# Refining a minibinder against a NUDIX domain-containing protein

The target, a NUDIX domain-containing protein or one domain of it: MQSLRQAVSVIVHDEKIGGIATIHYAAASWSEGPAWTIPGGKVEEGERLDEAAARELFEETGLVVVAEDLRLVHTIQVREGWDGLGPFLLSVFATTSWTGTLTNTEPDKHLAVVWSDAAALPRPMFPTSHQALASYLNGGRGFSTHGWDADVDPRALVGA

The starting binder: MDRLIRRLRELARELARAFRGNPNDRAAYAALLMMFKALRAAARLNKRRKRSRRDRDRDRDDDDIDDFFGFFNRRRS

Folding the sequences together gives this model.
Amino acid sequence: MQSLRQAVSVIVHDEKIGGIATIHYAAASWSEGPAWTIPGGKVEEGERLDEAAARELFEETGLVVVAEDLRLVHTIQVREGWDGLGPFLLSVFATTSWTGTLTNTEPDKHLAVVWSDAAALPRPMFPTSHQALASYLNGGRGFSTHGWDADVDPRALVGA
Amino acid sequence: MDRLIRRLRELARELARAFRGNPNDRAAYAALLMMFKALRAAARLNKRRKRSRRDRDRDRDDDDIDDFFGFFNRRRS
């Protein structure tokens, strides 16, 4: 039986300033160059999705959330990712409550960790982060797919 | 070991609540950081233990997704 691969990401939304916590991810061997994303990562064996989301947020930004306060706001069914890996399910959580100060905790990996303007999201952005943010900010249906359209390059960054 | 890792995750959630209640508490923040480091180490050891059992039971692992999303360079550092 093949295990379902899962990842999570987190939209931290400061409604007072109209900001989204974002990460400027440095280029890696599988990416075409630096790109913007939201905090997130792989779900570990035996880890709840909301626990993984809270953990990744803390590890990457220093922001602390209580896992049970996160709300699932979007799901993406990925058939094929940027590096040809697939399939997996991406669960996107959101919160407007946190404690701590947004911090670049991994400066060797991340060029910046900042509050980005929700009305003018930074570019270029990973397509899954963009899909989730667009759905969350504009009242979308809470579901999307990635890598299912043969005519669309799954590696294309938004706004590159 | 699965039960112990689950209990450690419960404690991490409690530390997160404590820090939420006192966000200037540097000791609570440090404890949370140490707890997540311990959880990562314990989960990795437990995963290796389970892979060893599965290898005796003959399955190939299919979990090398370390680089999708660009979130996964942590394994290399």

The binder has two helices and a long tail. Its arginines face acidic target residues, including Glu44, Glu51, Glu68 and Asp69, while hydrophobic side chains cover target Phe58 and Val64. The tail reaches a separate surface around target Tyr25 and Phe88.

All structures and binding changes here are computed predictions, not measurements. Each design changes the binder and is built on, and compared with, the best design so far.

## Helix 2 and the acidic edge

N46R replaces an asparagine that has no steady target contact. In its presence, predicted binding appears enhanced, and the change is kept. Arg46 lies against target Glu45, forming a salt bridge and a hydrogen bond to its backbone, probably because arginine supplies both reach and positive charge. The pose shifts, and binder Phe72 leaves target Gly41.

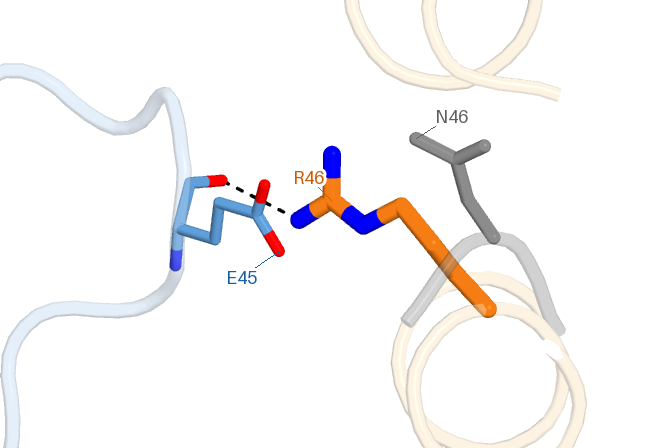
N46R beside target Glu45, with the old side chain gray, the new one orange and target residues blue. Dashes in these pictures mark polar contacts in a single prediction; the description keeps to bonds found in a majority of the models.

F36Y adds a hydroxyl to a ring resting on target Arg55 and Phe58. With it installed, the binder is expected to prove equivalent, so Phe36 stays. Tyrosine keeps both contacts, suggesting that either ring serves, while binder Phe19 loses target Gly100.

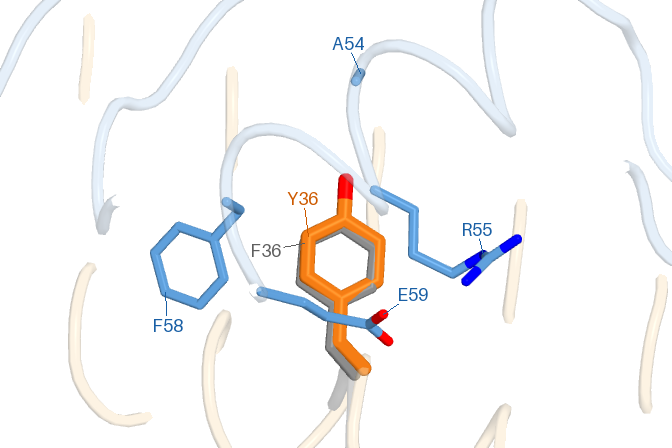
F36Y with target Ala54, Arg55, Phe58 and Glu59.

## The tail

D67G removes an aspartate that pairs with target Lys109. This form is predicted to perform on a par with the best design so far and is not kept. The salt bridge goes, the pose shifts and binder Phe19 again leaves target Gly100. The charge pair seems dispensable.

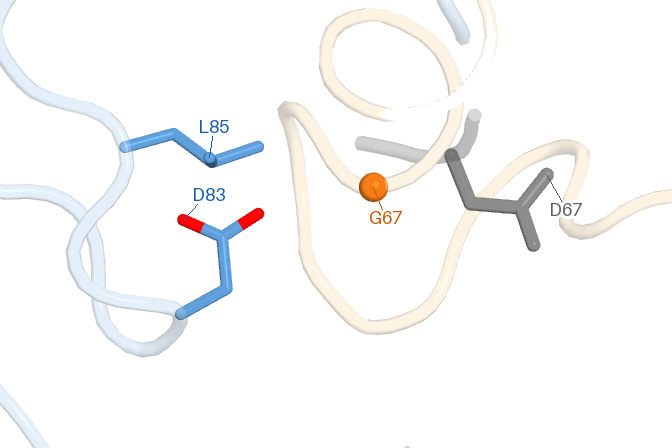
D67G near target Asp83 and Leu85, with the old binder laid onto the new pose.

F71L replaces a ring lying against target Tyr25. It does essentially nothing to modelled binding and is set aside. Leu71 finds no steady partner, so the ring probably adds little in this pose. Binder Phe19 loses target Gly100 here too.

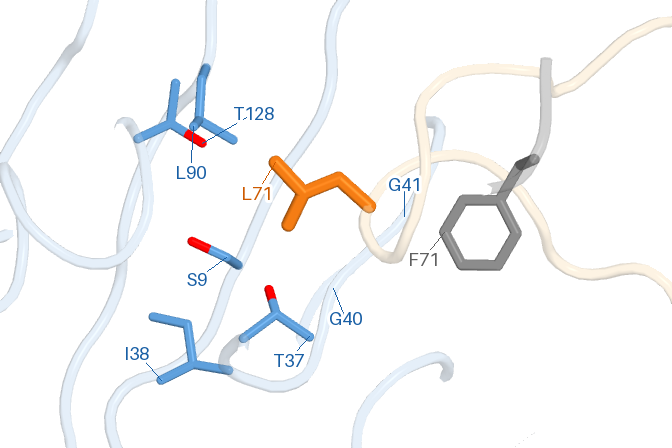
F71L near target Thr37, Gly40 and Leu90, with the old binder laid onto the new pose.

## Across the helices and tail

R20Q+L32Y+F72W changes three sites: Arg20 touches target Val66 and pairs with Asp69, Leu32 covers target Phe58 and Val64, and Phe72 meets target Trp82 and Phe88. Predicted binding appears greatly diminished, and the design is dropped. No reliable pose emerges. A lost charge pair or crowding by larger side chains is plausible, but no single change can be blamed.

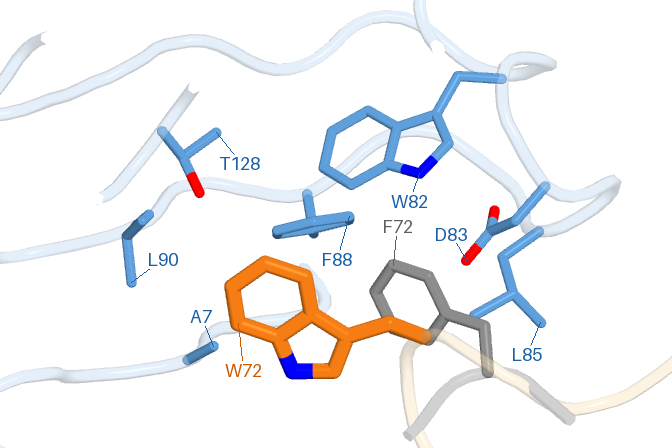
F72W with target Trp82, Asp83, Leu85 and Phe88.

R46Y+D61E+D64E replaces the arginine holding target Glu45, along with Asp61, which grazes target Arg5, and Asp64, which rests on target Leu85. The result is expected to be an inferior binder and is discarded. Tyr46 only brushes target Glu45, and neither new glutamate makes steady contact. Losing arginine's polar bonds may contribute, though the tail changes could too.

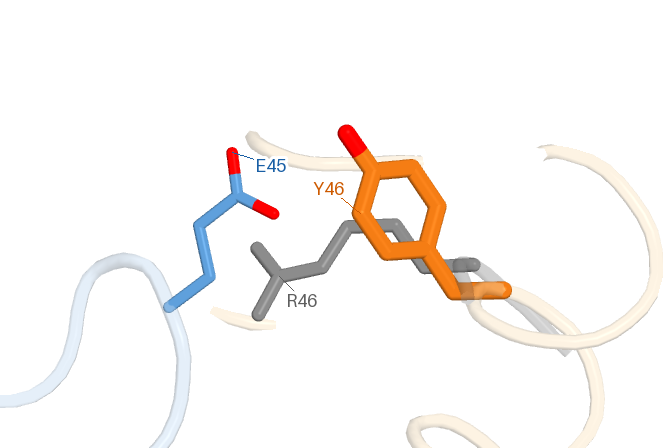
R46Y beside target Glu45.

## The hydrophobic patch

L33A shortens a side chain sitting on target Phe58. This form is predicted to perform better than the best design so far and is carried forward. Ala33 still touches that ring, while binder Phe19 loses target Gly100. A methyl group may let the helix settle more comfortably, although the contacts alone do not explain the gain.

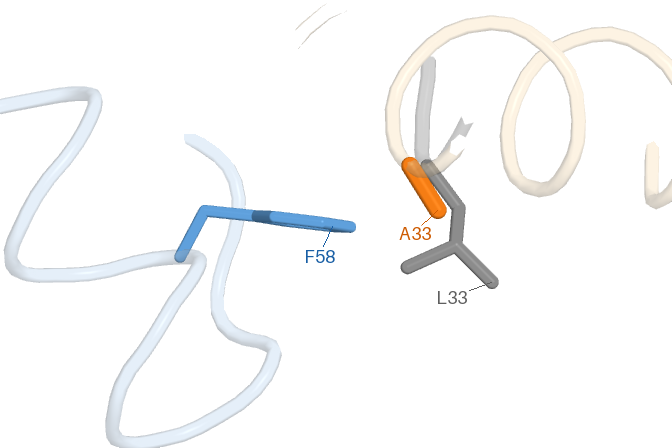
L33A beside target Phe58.

F19L+L32V+F36Y alters Phe19 on target Val64 and Thr99, Leu32 on target Phe58 and Val64, and Phe36 on target Arg55 and Phe58. Its computed effect is to improve binding, and all three changes are kept. Leu19 and Tyr36 retain their partners, while Val32 touches only target Val64.

The pose shifts, bringing binder Ala16 onto target Val66 and breaking the salt bridges from binder Arg40 and Arg46 to target Glu59 and Glu45, respectively. Smaller side chains may allow a fit that outweighs those losses. F36Y alone was neutral earlier, but each change's share in this combination is unknown.

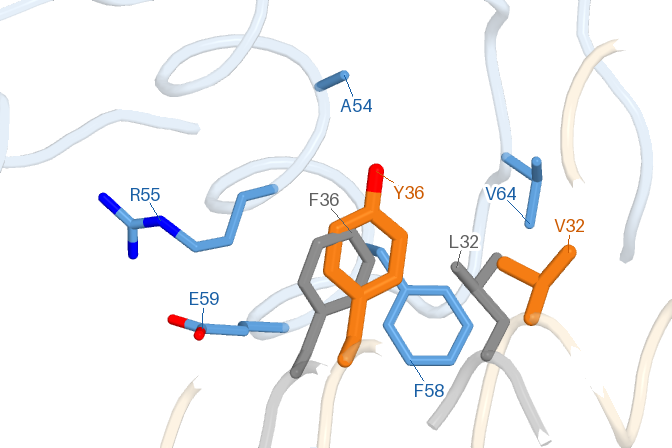
F36Y and L32V with target Arg55, Phe58 and Val64.

## The middle of the tail

F68Q puts an amide in place of a ring that now touches target Thr37 and Phe126. Predicted binding appears unaffected, and Phe68 stays. Gln68 lies against target Tyr25 and makes a backbone hydrogen bond with it, perhaps trading one modest attachment for another.

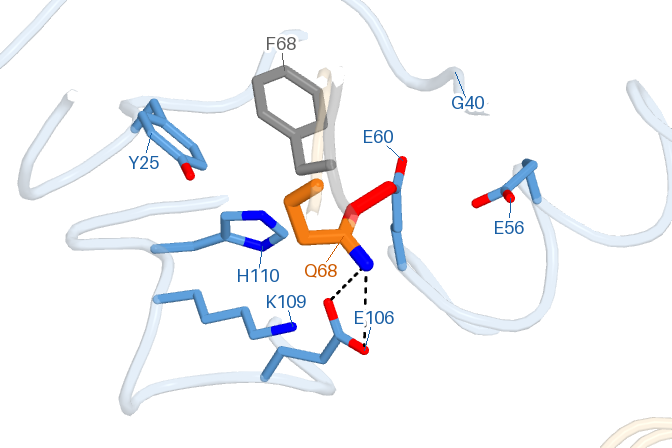
F68Q with target Tyr25, Glu106, Lys109 and His110.

D67G returns, with the aspartate now only skimming target Lys109. With glycine installed, the binder is expected to prove equivalent, and the change is left out. Gly67 has no steady partner, again suggesting that this position contributes little.

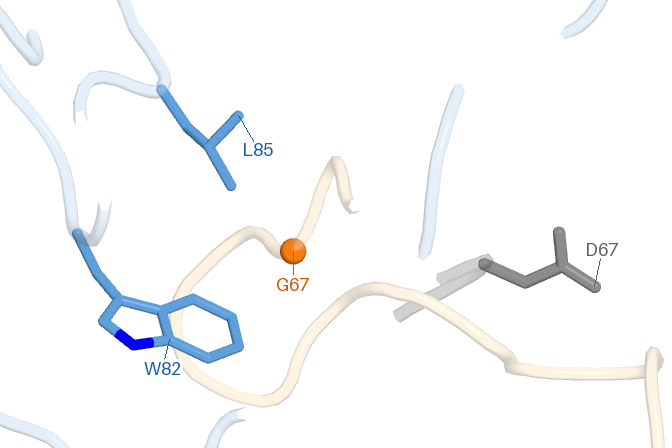
D67G near target Trp82 and Leu85, with the old binder laid onto the new pose.

## The helical face and its margins

A43R lengthens a helix 2 residue that has no steady contact. This form is predicted to match the best design so far and is not adopted. Arg43 pairs with target Glu44 and Glu59 but sits against the like-charged target Arg55. Binder Phe72 gains target Leu85, while binder Arg46 loses its hydrogen bond to target Glu45. The gains and costs may cancel.

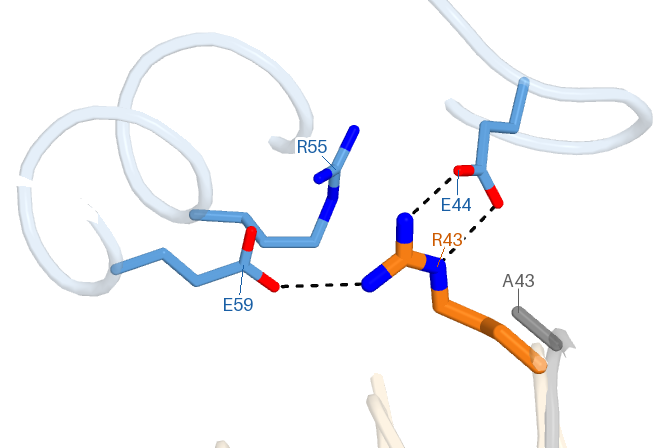
A43R among target Glu44, Arg55 and Glu59.

A16M+K47F+F71M changes Ala16 on target Val66, Lys47 at the fringe of target Glu44, and Phe71 on target Ala7, Lys42 and Phe88. Its computed effect is to reduce binding, so it is dropped. Met16 reaches target Ala54, Phe58 and Val64, Phe47 grazes target Glu45, and Met71 moves to target Gly40 and Gly41.

The shifted pose brings other new contacts, but binder Leu19 leaves target Thr99 and binder Tyr29 loses its hydrogen bond to the backbone of target Gly62. Bulk at position 16 may displace the helices, though its effect is not isolated.

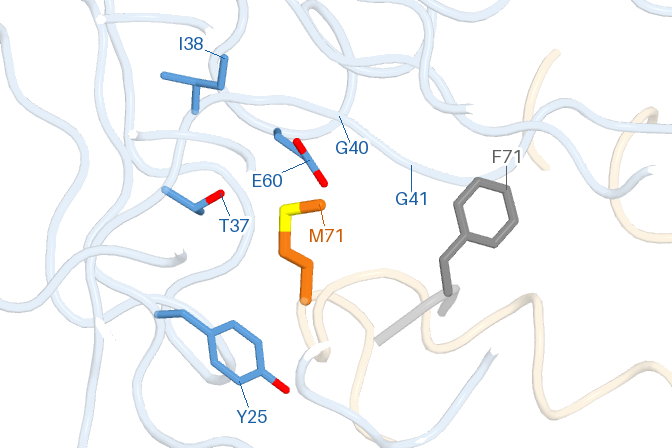
F71M near target Tyr25, Gly40 and Gly41, with the old binder laid onto the new pose.

I65E adds charge at a tail position that now lacks a steady partner. Predicted binding appears unaffected, and Ile65 stays. Glutamate also remains unengaged, which probably explains the tolerance.

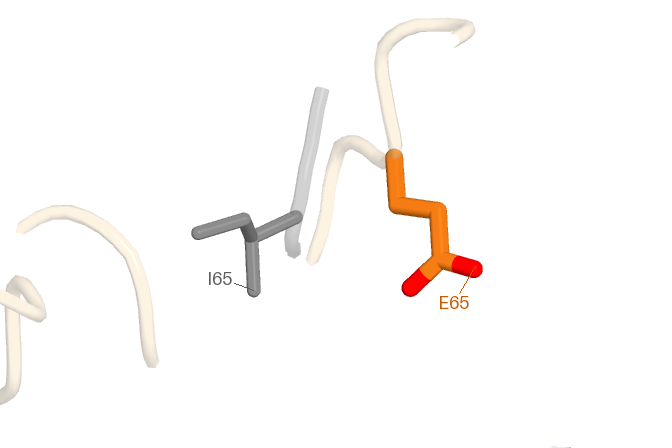
I65E, with the old binder laid onto the new pose and no target residue close enough to draw.

R20K+A27K+I65E changes Arg20, which meets target Val66 and Asp69, and two residues without steady contacts. The binder is expected to prove equivalent, and none of the changes is kept. Lys20 preserves both the packing and the salt bridge, while Lys27 and Glu65 stay free. Either positive side chain seems to suit position 20.

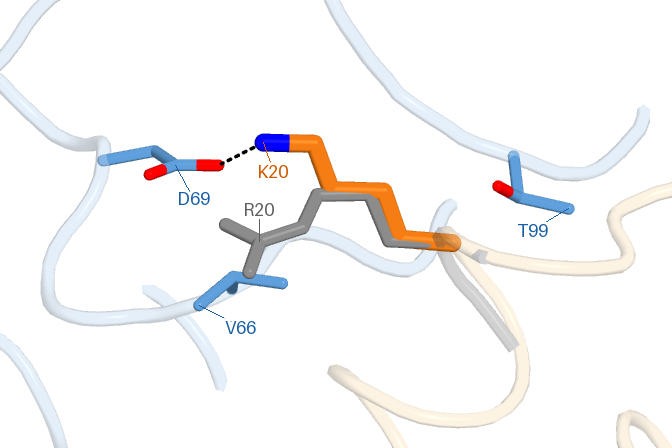
R20K with target Val66, Asp69 and Thr99.

K47R replaces a lysine in glancing contact with target Glu44. This form is predicted to perform level with the best design so far, so Lys47 stays. Binder Phe69 gains target Thr37, but Arg47 finds no steady partner, suggesting a peripheral position.

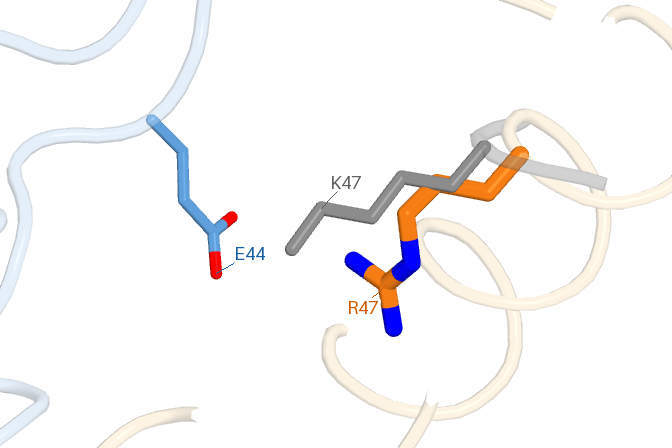
K47R near target Glu44.

## Aromatic and charged contacts

F72V removes a ring that rests on target Phe88, at a residue making a backbone hydrogen bond with target Asp83. It does essentially nothing to modelled binding and is not kept. Val72 loses both contacts, but binder Phe69 picks up target Ala7 and Leu90 and may compensate.

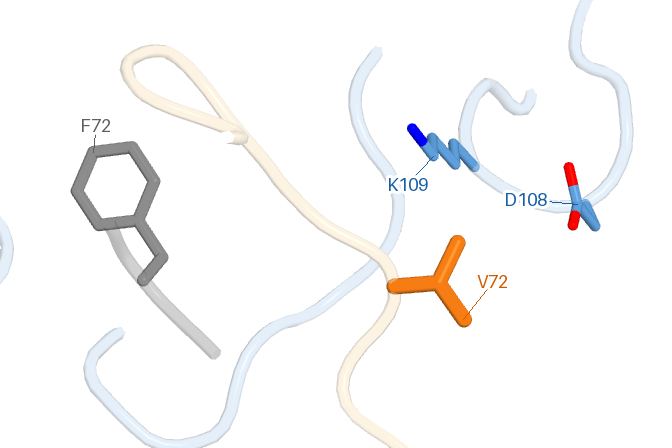
F72V near target Asp108 and Lys109, with the old binder laid onto the new pose.

R40K replaces an arginine paired with target Glu106 and close to the like-charged target Lys109. Predicted binding appears unaffected, and Arg40 stays. Lys40 only brushes target Glu59 and Glu106. As the pose shifts, binder Phe69 gains target Gly41 and binder Phe72 leaves target Phe88. The salt bridge may be worth little beside a repelling charge.

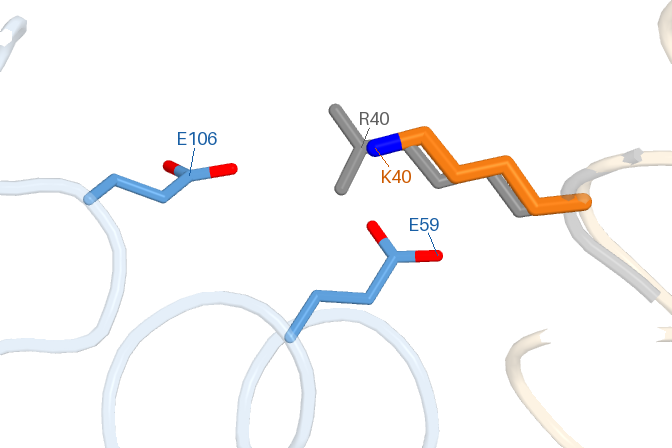
R40K with target Glu59 and Glu106.

A16L+Y36Q+F72R changes Ala16 on target Val66, Tyr36 on target Arg55 and Phe58, and Phe72 at target Asp83 and Phe88. The result is expected to be a far inferior binder and is discarded. Its pose is too uncertain to assign contacts. Crowding at 16 or losing the ring at 36 could disrupt the hydrophobic patch, and the new charge at 72 may also matter.

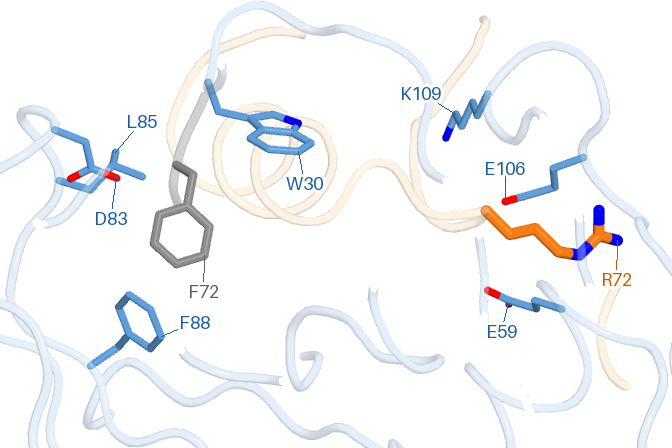
F72R with target Asp83, Phe88 and Glu106, the variant laid onto the earlier design's pose.

R9H replaces an arginine that hydrogen bonds to the backbone of target Glu45 and Gly46 and lies against target Glu47 and Glu51. This form is predicted to perform on a par with the best design so far and is not adopted. His9 keeps the packing and hydrogen bonds to target Glu47. In the shifted pose, binder Arg13 loses packing against target Arg48 and Glu51, but binder Arg6 engages target Gly46 and Glu51, possibly filling in.

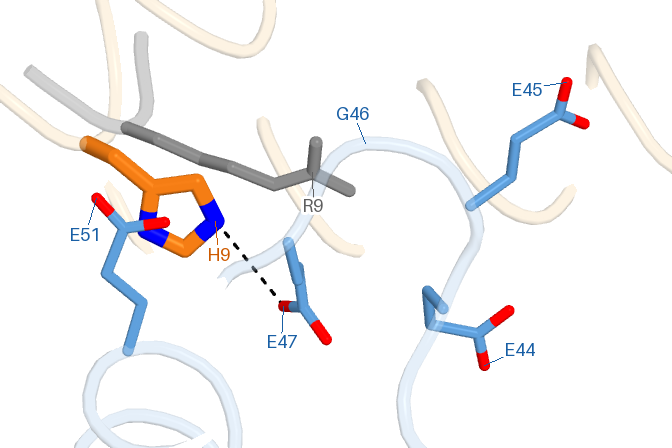
R9H with target Glu45, Gly46, Glu47 and Glu51.

## The whole interface

The best design overall carries F19L+L32V+L33A+F36Y+N46R. It is predicted to bind far better than the starting binder, with a confidently modelled interface.

Its sequence: MDRLIRRLRELARELARALRGNPNDRAAYAAVAMMYKALRAAARLRKRRKRSRRDRDRDRDDDDIDDFFGFFNRRRS

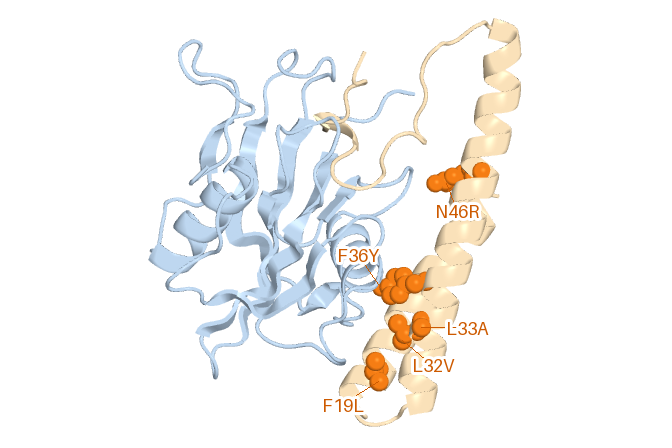
The final complex, with the target pale blue, the binder pale orange and side chains that differ from the start as orange spheres.

The predictions favor a compact hydrophobic face over target Phe58, Val64 and Val66. On the binder, that means alanine at 16 and 33, modest aliphatic side chains at 19 and 32, and aromatic rings at 29 and 36. Of these, only Ala33 shows a gain on its own, and Tyr29 is never varied.

Around that face, they favor positive side chains that reach the target's acids: arginine at binder position 46 for target Glu45, and arginine or lysine at 20 for target Asp69. Binder Arg13, Arg17 and Lys50 also form salt bridges, though their importance is untested, while position 9 accepts arginine or histidine. The binder's tail adds contacts through Phe68, Phe71 and Phe72 but tolerates every single change tried there.

The predictions give no reward for extra salt bridges beside target Arg55. They disfavor the combinations that enlarge binder positions 16 or 32, or that remove the ring at 36 or the positive charge at 20 or 46, although each of these cautions rests on several changes made together.